The target was the addiction module toxin RelE from Enterobacterales: MGKSKRARLPFRSDYTKTFVKAWERYNKAGRRDMHETAAIMSMVLSGNPLPAHYNDHALTGNMQGFRELHIGGDYLLVYRLDDEKHLVVFTDLGTHAELFE

The starting binder was a nanobody (VHH): QVQLVESGGGLVQAGGSLRLSCAASGSTSSITAMGWYRQAPGKQRELVAAIFEDGYTAYADSVKGRFTISRGNAKNTVYLQMNSLSVEDTAVYYCAAARGRLSFLLSPGSKRVYWGQGTQVTVSS

This is the structural model for those sequences.
């Protein structure tokens, strides 16, 4: 793809320690499709709207930056979005119970 | 067990400033996030500011640009510098600390969040 057709670069990425530990746990357990998870993360980094069925939304209505989406069922991806720094930080990964209860 | 002790509250005129402190003691090595909630009379407790183990800070829209959360050198103490205070900031301010996953701080009903006893901030017009 030529440089002249690329209007903007994808977001830069970073990862919290919590996210990395969760990723390693799920990857070792083998119960989740980590390729699917990585593909969704790539969609987040693109900056394009996500398909509606992922239900991507702000995690807290009165606090900036944190978002969550549903990979499938109760399996969630939590991330921070900083438009000014053009940065996504993948923050956590897990079921609703693991993340919030 | 984690114990949280707030200090620095009081009465201040509108436009003034206050600095709150929160000291954590006990089993603090597993704390992944600390922050400040506030509760005004007749309102629900709301997250105001948070600082996470990676140093990221987040603020409620209502206080962004006026409040600053920071961590002390000892890492068991957080501060909330509150500038340009208005009557709408009057509330009891609670220190909160999350153990384990940093996302617990964003869920105040979680049993993995420890709370201080609260410190009153009153802003007079």
């Amino acid at each position: 793809m030529g440089k002249s057709k690329r209007a903007r670069l994808p977001f830069r990425s970073d990862y919290t320690k919590t996210f990395v530990k969760a990723w390693e746990r799920y990857n070792k357990a083998g119960r989740r499709d980590m390729h699917e998870t990585a593909a969704i993360m790539s969609m987040v980094l693109s900056g394009n709207p996500l398909p509606a069925h992922y239900n991507d939304h702000a995690l807290t209505g009165n606090m900036q930056g944190f978002r969550e989406l549903h990979i499938g069922g109760d399996y969630l991806l939590v991330y921070r979005l900083d438009d000014e720094k053009h940065l996504v930080v993948f923050t956590d990964l897990g079921t609703h119970a693991e993340l919030f209860e | 067990q984690v114990q949280l002790v707030e200090s620095g509250g009081g009465l201040v005129q509108a436009g003034g400033s206050l600095r709150l402190s929160c000291a954590a003691s006990g089993s603090t090595s597993s704390i992944t996030a600390m922050g400040w909630y506030r509760q005004a009379p007749g309102k629900q407790r709301e997250l105001v500011a948070a600082i996470f183990e990676d140093g990221y800070t987040a603020y409620a829209d209502s206080v962004k640009g006026r409040f600053t959360i920071s961590r002390g050198n000892a890492k068991n103490t957080v501060y909330l510098q509150m500038n340009s205070l208005s009557v709408e900031d009057t509330a009891v301010y609670y220190c909160a600390a999350a153990r384990g996953r940093l996302s617990f701080l964003l869920s105040p009903g979680s049993k993995r969040v420890y709370w201080g006893q609260g410190t009153q901030v009153t802003v007079s017009s």

The site on RelE comprised strand residues V78, R80, V89 and T91 to L93, loop residues L59 and N62 to F66, and the mostly helical T16 to T18, R25 and E98 to E101. The nanobody initially met it through CDR2, CDR3 and a few framework residues. Numbering is sequential along each chain and follows no antibody scheme. All structures and binding outcomes here were predicted computationally, not measured. Each step modified the best design so far, called the template.

Step 1, L102F in CDR3, was predicted to strengthen binding greatly. The leucine had rested against target T91, whereas the phenylalanine also reached F66 and V78. The larger ring probably covered this nonpolar patch better, outweighing the loss of framework contacts with target N62 and Q64. This variant became the template.

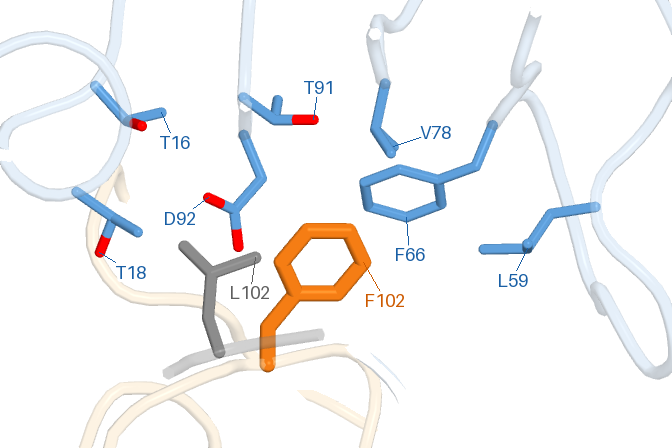
L102F near target F66, V78 and T91, with the old side chain gray, the new one orange and target residues blue. Here and below, any dashes link polar atoms that lie close in one sampled model; the discussion ignores those that don't recur across predictions.

Step 2 combined F52L in CDR2 with F104R and L106F in CDR3, and predicted binding was reduced. Arginine 104 hydrogen-bonded to the target backbone at E98 and E101 but gave up packing against L99 and E101. Binder residue 106 moved from target L59 to N62 and M63, while leucine 52 stayed on target F66. The new polar bonds apparently did not repay the lost packing, and the template was kept.

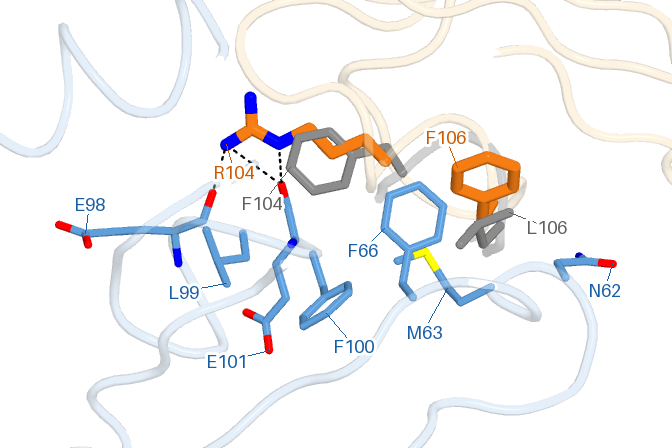
F104R and L106F with target N62, M63 and E98 to E101.

In step 3, Y59L, R101F and S107L were expected to hurt badly. Binder residues 59 and 107 had only grazed the target, but R101 had formed a salt bridge with target D92. Phenylalanine cannot pair with a carboxylate, and it lay against target T16, T18, F66 and T91 in a shifted pose. That made R101F the likeliest cause, though it was not isolated.

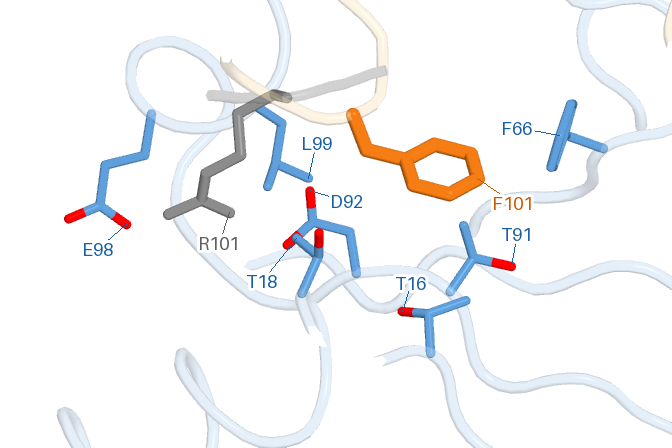
R101F with target T16, T18, F66, T91 and D92.

Step 4 introduced Y56E, S103A and S107M, which sharply reduced predicted binding. The variant could not be placed reliably, so its contacts were unknown. In the template, Y56 had lain against target F66 and R80, and S103 had hydrogen-bonded to the backbone of target L99. Removing the ring and the serine hydroxyl may have undone both interactions.

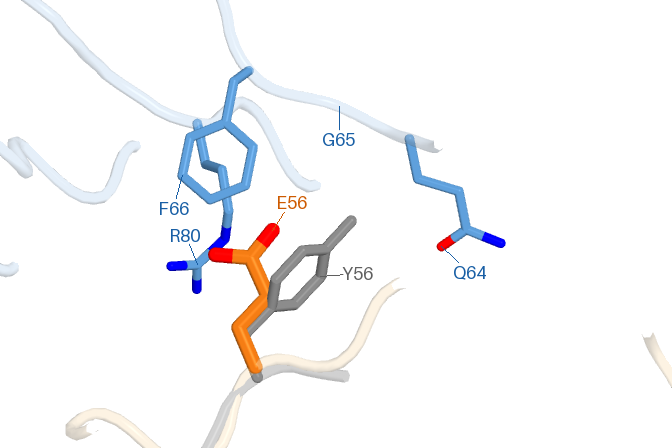
Y56E, laid onto the earlier design's pose, beside target F66 and R80.

Step 5, with Y56S, F102W and F104I, was predicted to weaken binding greatly. Tryptophan 102 kept the phenylalanine's partners and added target T18 and a hydrogen bond to D92. However, serine 56 made no lasting contact, binder D54 lost its salt bridge to target R80, and isoleucine 104 missed target L99. These losses seemed to outweigh the added contacts.

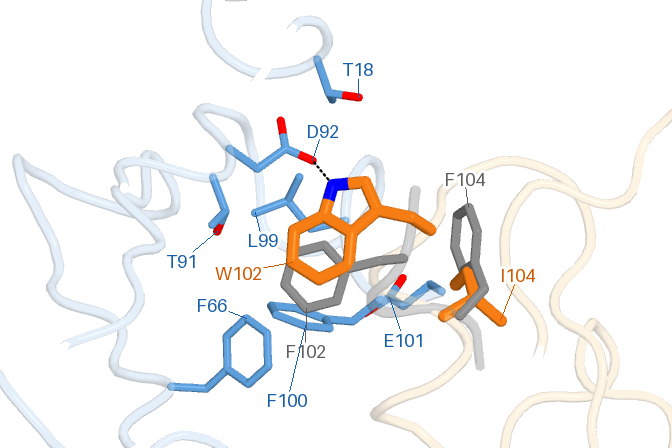
F102W and F104I with target F66, D92, L99 and F100.

After F52L, E53Y and G100Y in step 6, predicted binding was much reduced. Leucine 52 scarcely reached target F66, and tyrosine 53 exchanged contacts with target T16 and T18 for K17. Tyrosine 100 added bulk but only brushed target T18, and binder R101 stopped packing against target D92. Any of these changes could have contributed.

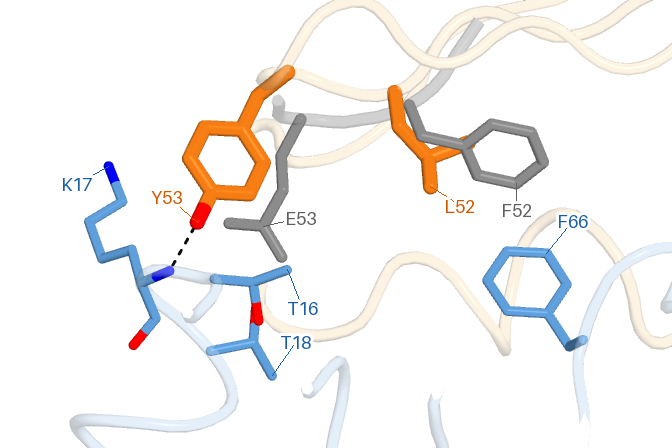
E53Y and F52L with target T16, K17, T18 and F66.

Step 7 made Y59N, F102H and L106Y, a set expected to hurt considerably. Histidine 102 kept target F66 but lost V78 and T91, plausibly because a smaller, more polar ring suited that patch less well. Binder residue 106 switched from target L59 to M63, and binder residue 59 stayed peripheral.

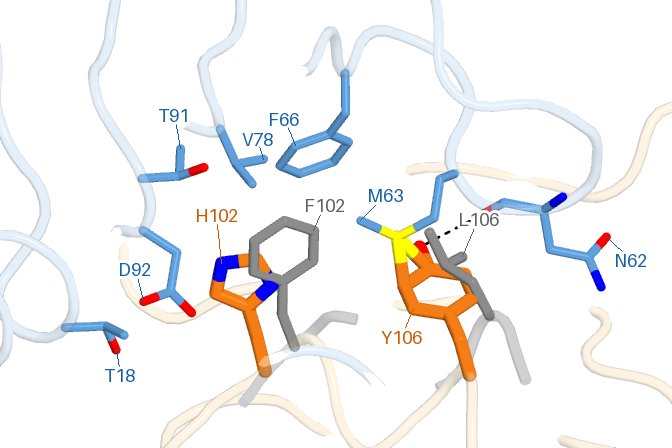
F102H and L106Y with target M63, F66, V78 and T91.

Step 8 tested R101S alone, and it was predicted to weaken binding severely. The arginine had packed against target D92 and L99 and formed a salt bridge with D92, despite lying near the target's positive R25. Serine offered only a hydrogen bond to D92. A polar contact without the reach and packing of a larger side chain appeared insufficient.

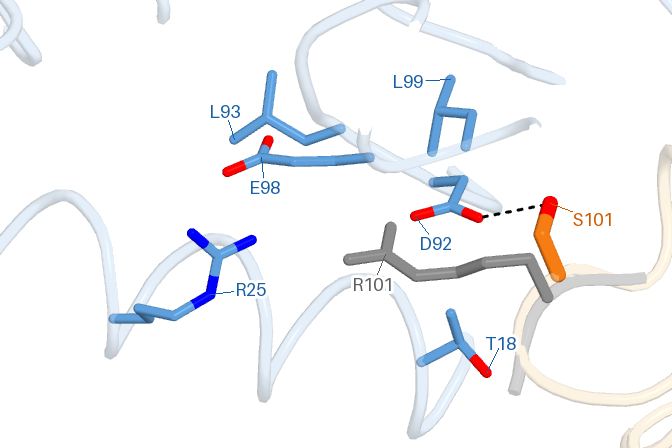
R101S with target R25, D92 and L99.

With D54T, A58H and F102M in step 9, predicted binding fell steeply. Neutral threonine 54 could not keep the salt bridge to target R80, and methionine 102 left target F66 and V78 while gaining T16. Histidine 58 found the backbone of target N62, but the pose shifted and binder Y56 also came off target F66.

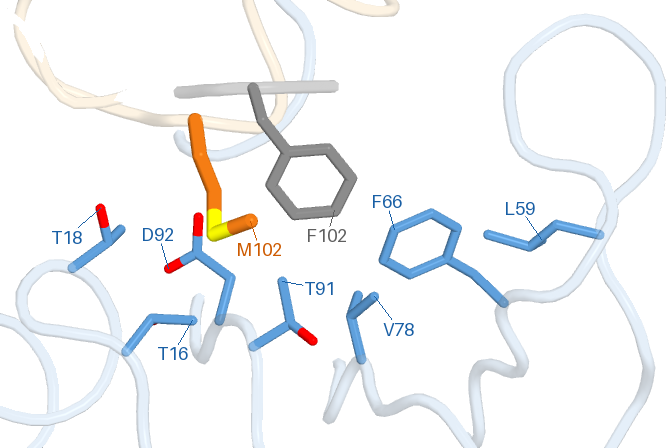
F102M with target T16, F66, V78 and T91.

Step 10 grouped D54T, Y56V and F104L and was expected to hurt greatly. No dependable model of the complex emerged. The substitutions removed the charge that had paired with target R80 and the rings that had covered target F66, R80 and L99 to E101, but their separate costs could not be judged.

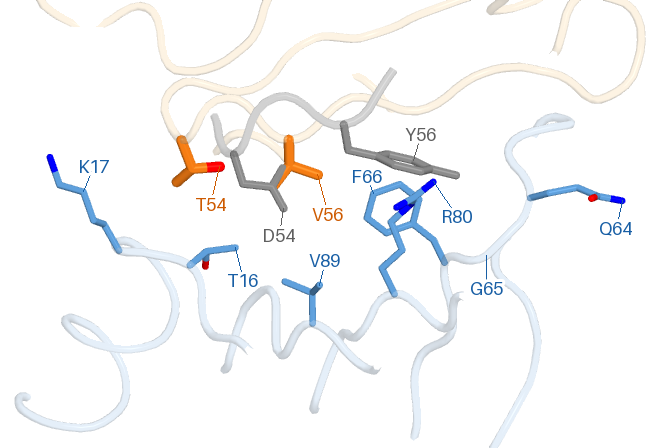
Y56V and D54T with target T16, F66 and R80.

In step 11, R101S, S103L and F104L left predicted binding much reduced. Leucine 103 packed against target V78, L99 and F100, and leucine 104 kept its predecessor's partners. Serine 101 formed hydrogen bonds but no salt bridge, and binder F102 lost target V78. Given step 8, R101S may have been enough to explain the result.

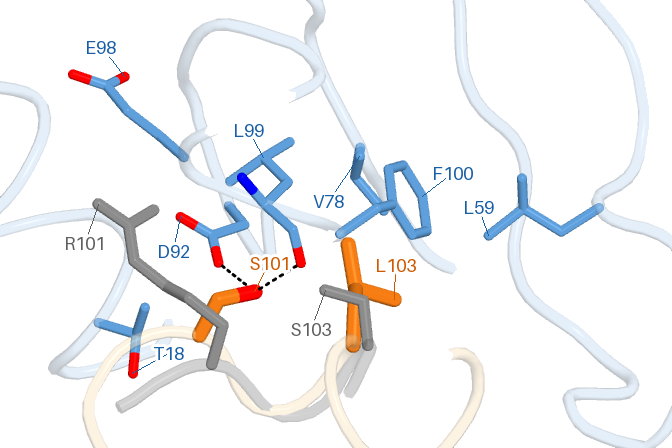
R101S and S103L with target V78, D92, L99 and F100.

Step 12 brought together F52L, Y56F and S103T, which were predicted to weaken binding drastically. The variant's position on RelE was too uncertain for contacts to be read. Although each substitution was chemically modest, together they altered both CDR2 rings on target F66 and the serine bonded to target L99.

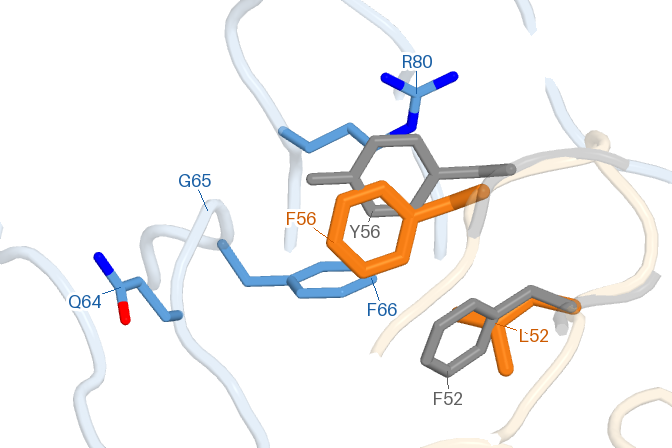
Y56F and F52L with target F66 and R80.

Step 13 combined T32S in CDR1 with F102P and S103L, and predicted binding was improved. The pose shifted, placing proline 102 against target T18, while leucine 103 gave up the serine's hydrogen bond and spanned target F66 and F100. The leucine seemed to inherit part of the hydrophobic role of F102, and proline may have stiffened the loop. Binder residue 32 remained marginal. No substitution could be credited alone, and all three entered the template.

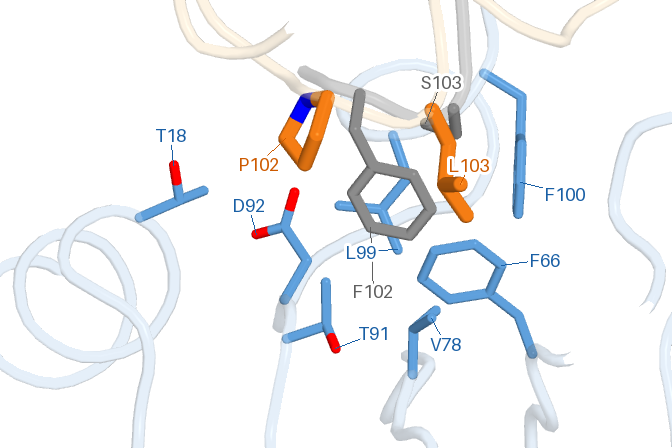
F102P and S103L with target T18, F66 and F100.

Y56N, F104L and S107R, made in step 14, were expected to hurt substantially. Asparagine 56 lost the tyrosine's packing against target F66 and R80. Leucine 104 held only target F100, where phenylalanine had covered E98 to E101. Arginine 107 also reached target F100 in an altered pose, but this apparently could not replace two aromatic rings.

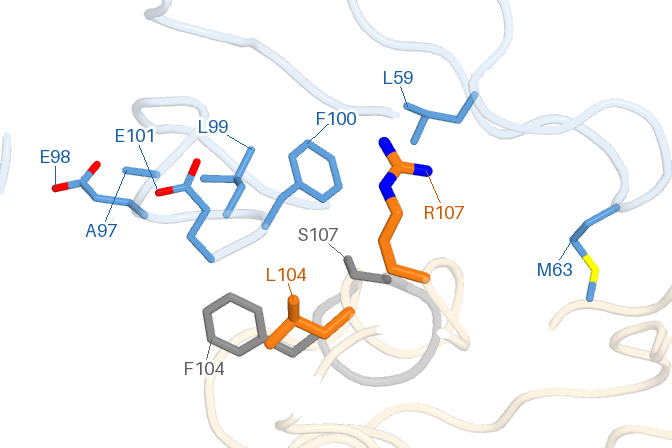
F104L and S107R with target M63 and E98 to E101.

Step 15 was the single substitution Y56F, and it reduced predicted binding. The ring still lay against target F66 and R80, so its own contacts did not explain why the hydroxyl mattered. Elsewhere, binder E53 lost its bond to the backbone of target T18 and binder R101 lost target E98, suggesting a subtle rearrangement.

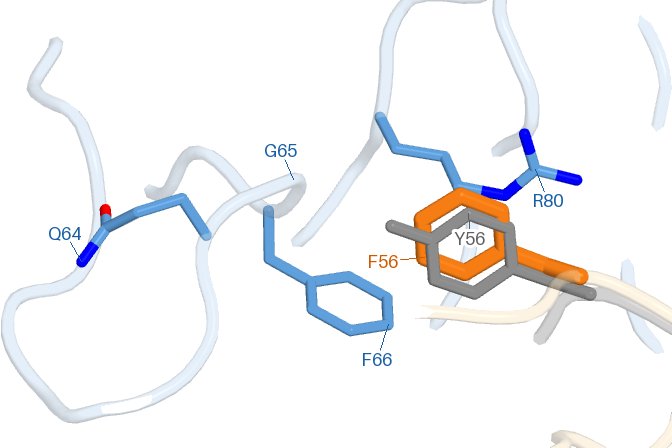
Y56F with target Q64, G65, F66 and R80.

Step 16 applied A58K, L106V and S107G, which together were expected to help. Alanine 58 had made no stable contact, whereas the long lysine hydrogen-bonded to the target backbone at N62 and Q64. Valine 106 kept target N62 and M63 but released F66. Binder P108 settled against target M63, perhaps because glycine 107 let the loop turn more freely. The three were carried forward as the new template, their individual shares unresolved.

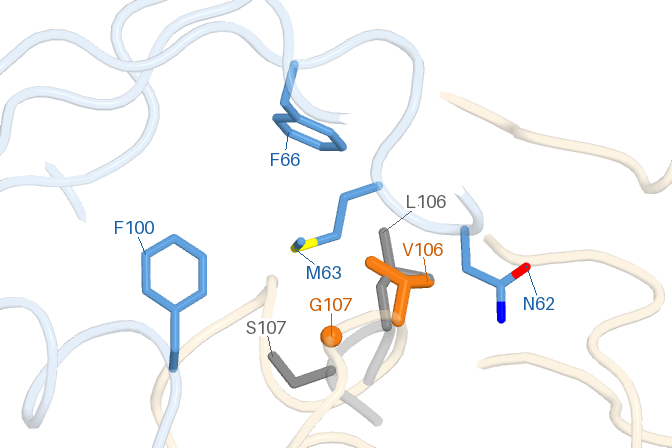
L106V and S107G with target N62, M63 and F66.

On its own in step 17, F52L was predicted to weaken binding greatly. Leucine still touched target F66, so the contacts did not account for the size of the effect. A broad aromatic face may fit against that ring better than a branched side chain does.

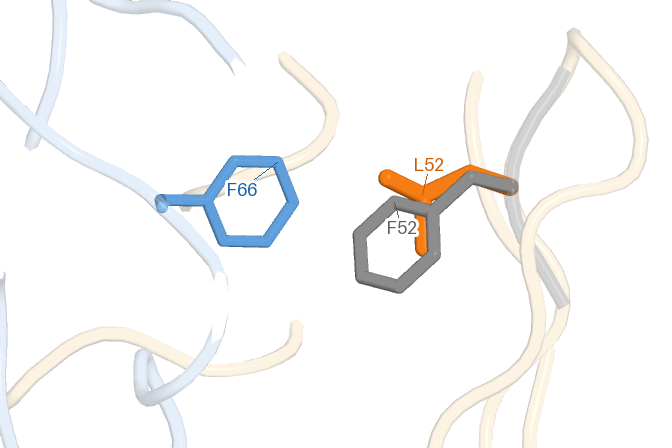
F52L beside target F66.

For step 18, D54K, P102A and V106I were combined, and predicted binding was sharply reduced. The charge reversal at binder position 54 traded a salt bridge with target R80 for one with D14. Alanine 102 left target T18, isoleucine 106 made no persistent contact, and binder L103 and F104 both came off target F100. The new ion pair probably could not offset this loosening of CDR3.

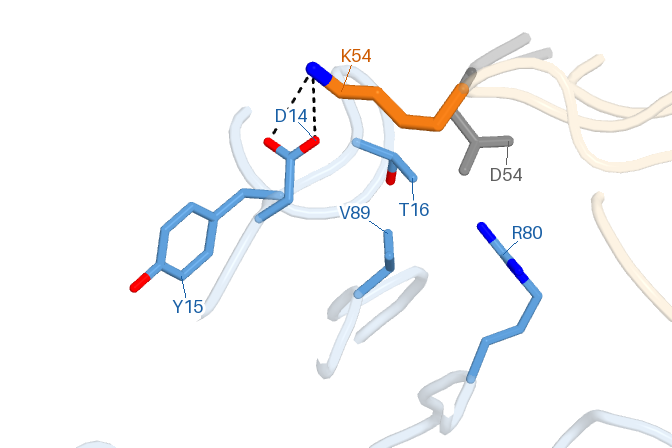
D54K with target D14, T16 and R80.

Step 19, R101H, left predicted binding essentially unchanged, and the template was retained. Histidine replaced the salt bridge to target D92 with a hydrogen bond, bonded to the backbone of target E98, and packed against D92, E98 and L99. Compared with serine on the earlier template, this suggested that polar bonding combined with packing mattered more than a full positive charge.

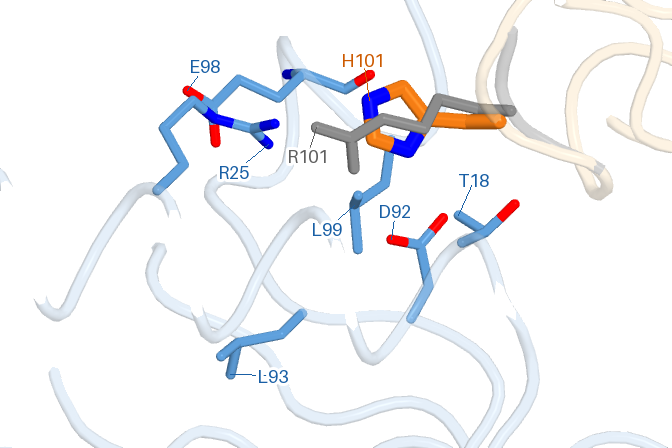
R101H with target R25, D92, E98 and L99.

The best design came from step 16. It differed from the start by T32S, A58K, L102P, S103L, L106V and S107G, with a confidently modelled interface and greatly improved predicted binding: QVQLVESGGGLVQAGGSLRLSCAASGSTSSISAMGWYRQAPGKQRELVAAIFEDGYTKYADSVKGRFTISRGNAKNTVYLQMNSLSVEDTAVYYCAAARGRPLFLVGPGSKRVYWGQGTQVTVSS

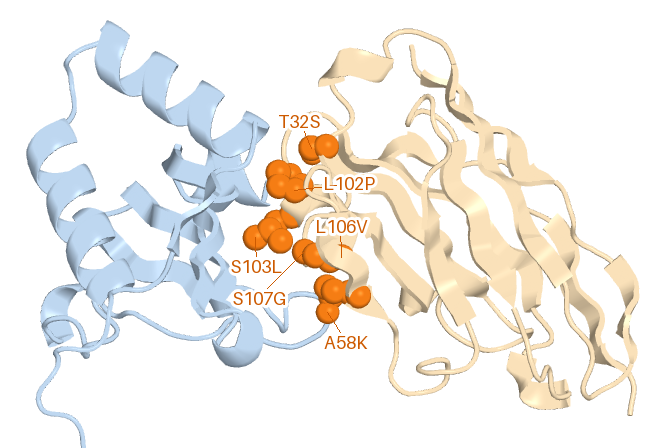
The final complex, with RelE pale blue, the nanobody pale orange and side chains that differ from the start as orange spheres.

Overall, the predictions favored hydrophobic cover over target F66 and F100, bordered by polar contacts. In CDR2, that meant phenylalanine at 52 and tyrosine at 56, each supported by a single substitution. Combined substitutions gave weaker support to binder E53 against target T16 and T18, binder D54 opposite target R80, and binder K58 reaching the backbone of target N62 and Q64.

In CDR3, the predictions favored arginine or histidine at 101, able both to bond to target D92 and to pack against it. They also favored a hydrophobic side chain directed at target F66, either phenylalanine at 102 or leucine at 103 following proline. The best design kept binder F104 across target E98 to E101, with a compact V106, G107 and P108 segment beside target M63. The clearest substitutions to avoid were F52L, R101S and, less severely, Y56F. Every combination that removed the acid at binder position 54 or the ring at 56 or 104 was also predicted to weaken binding, even when it gained contacts elsewhere.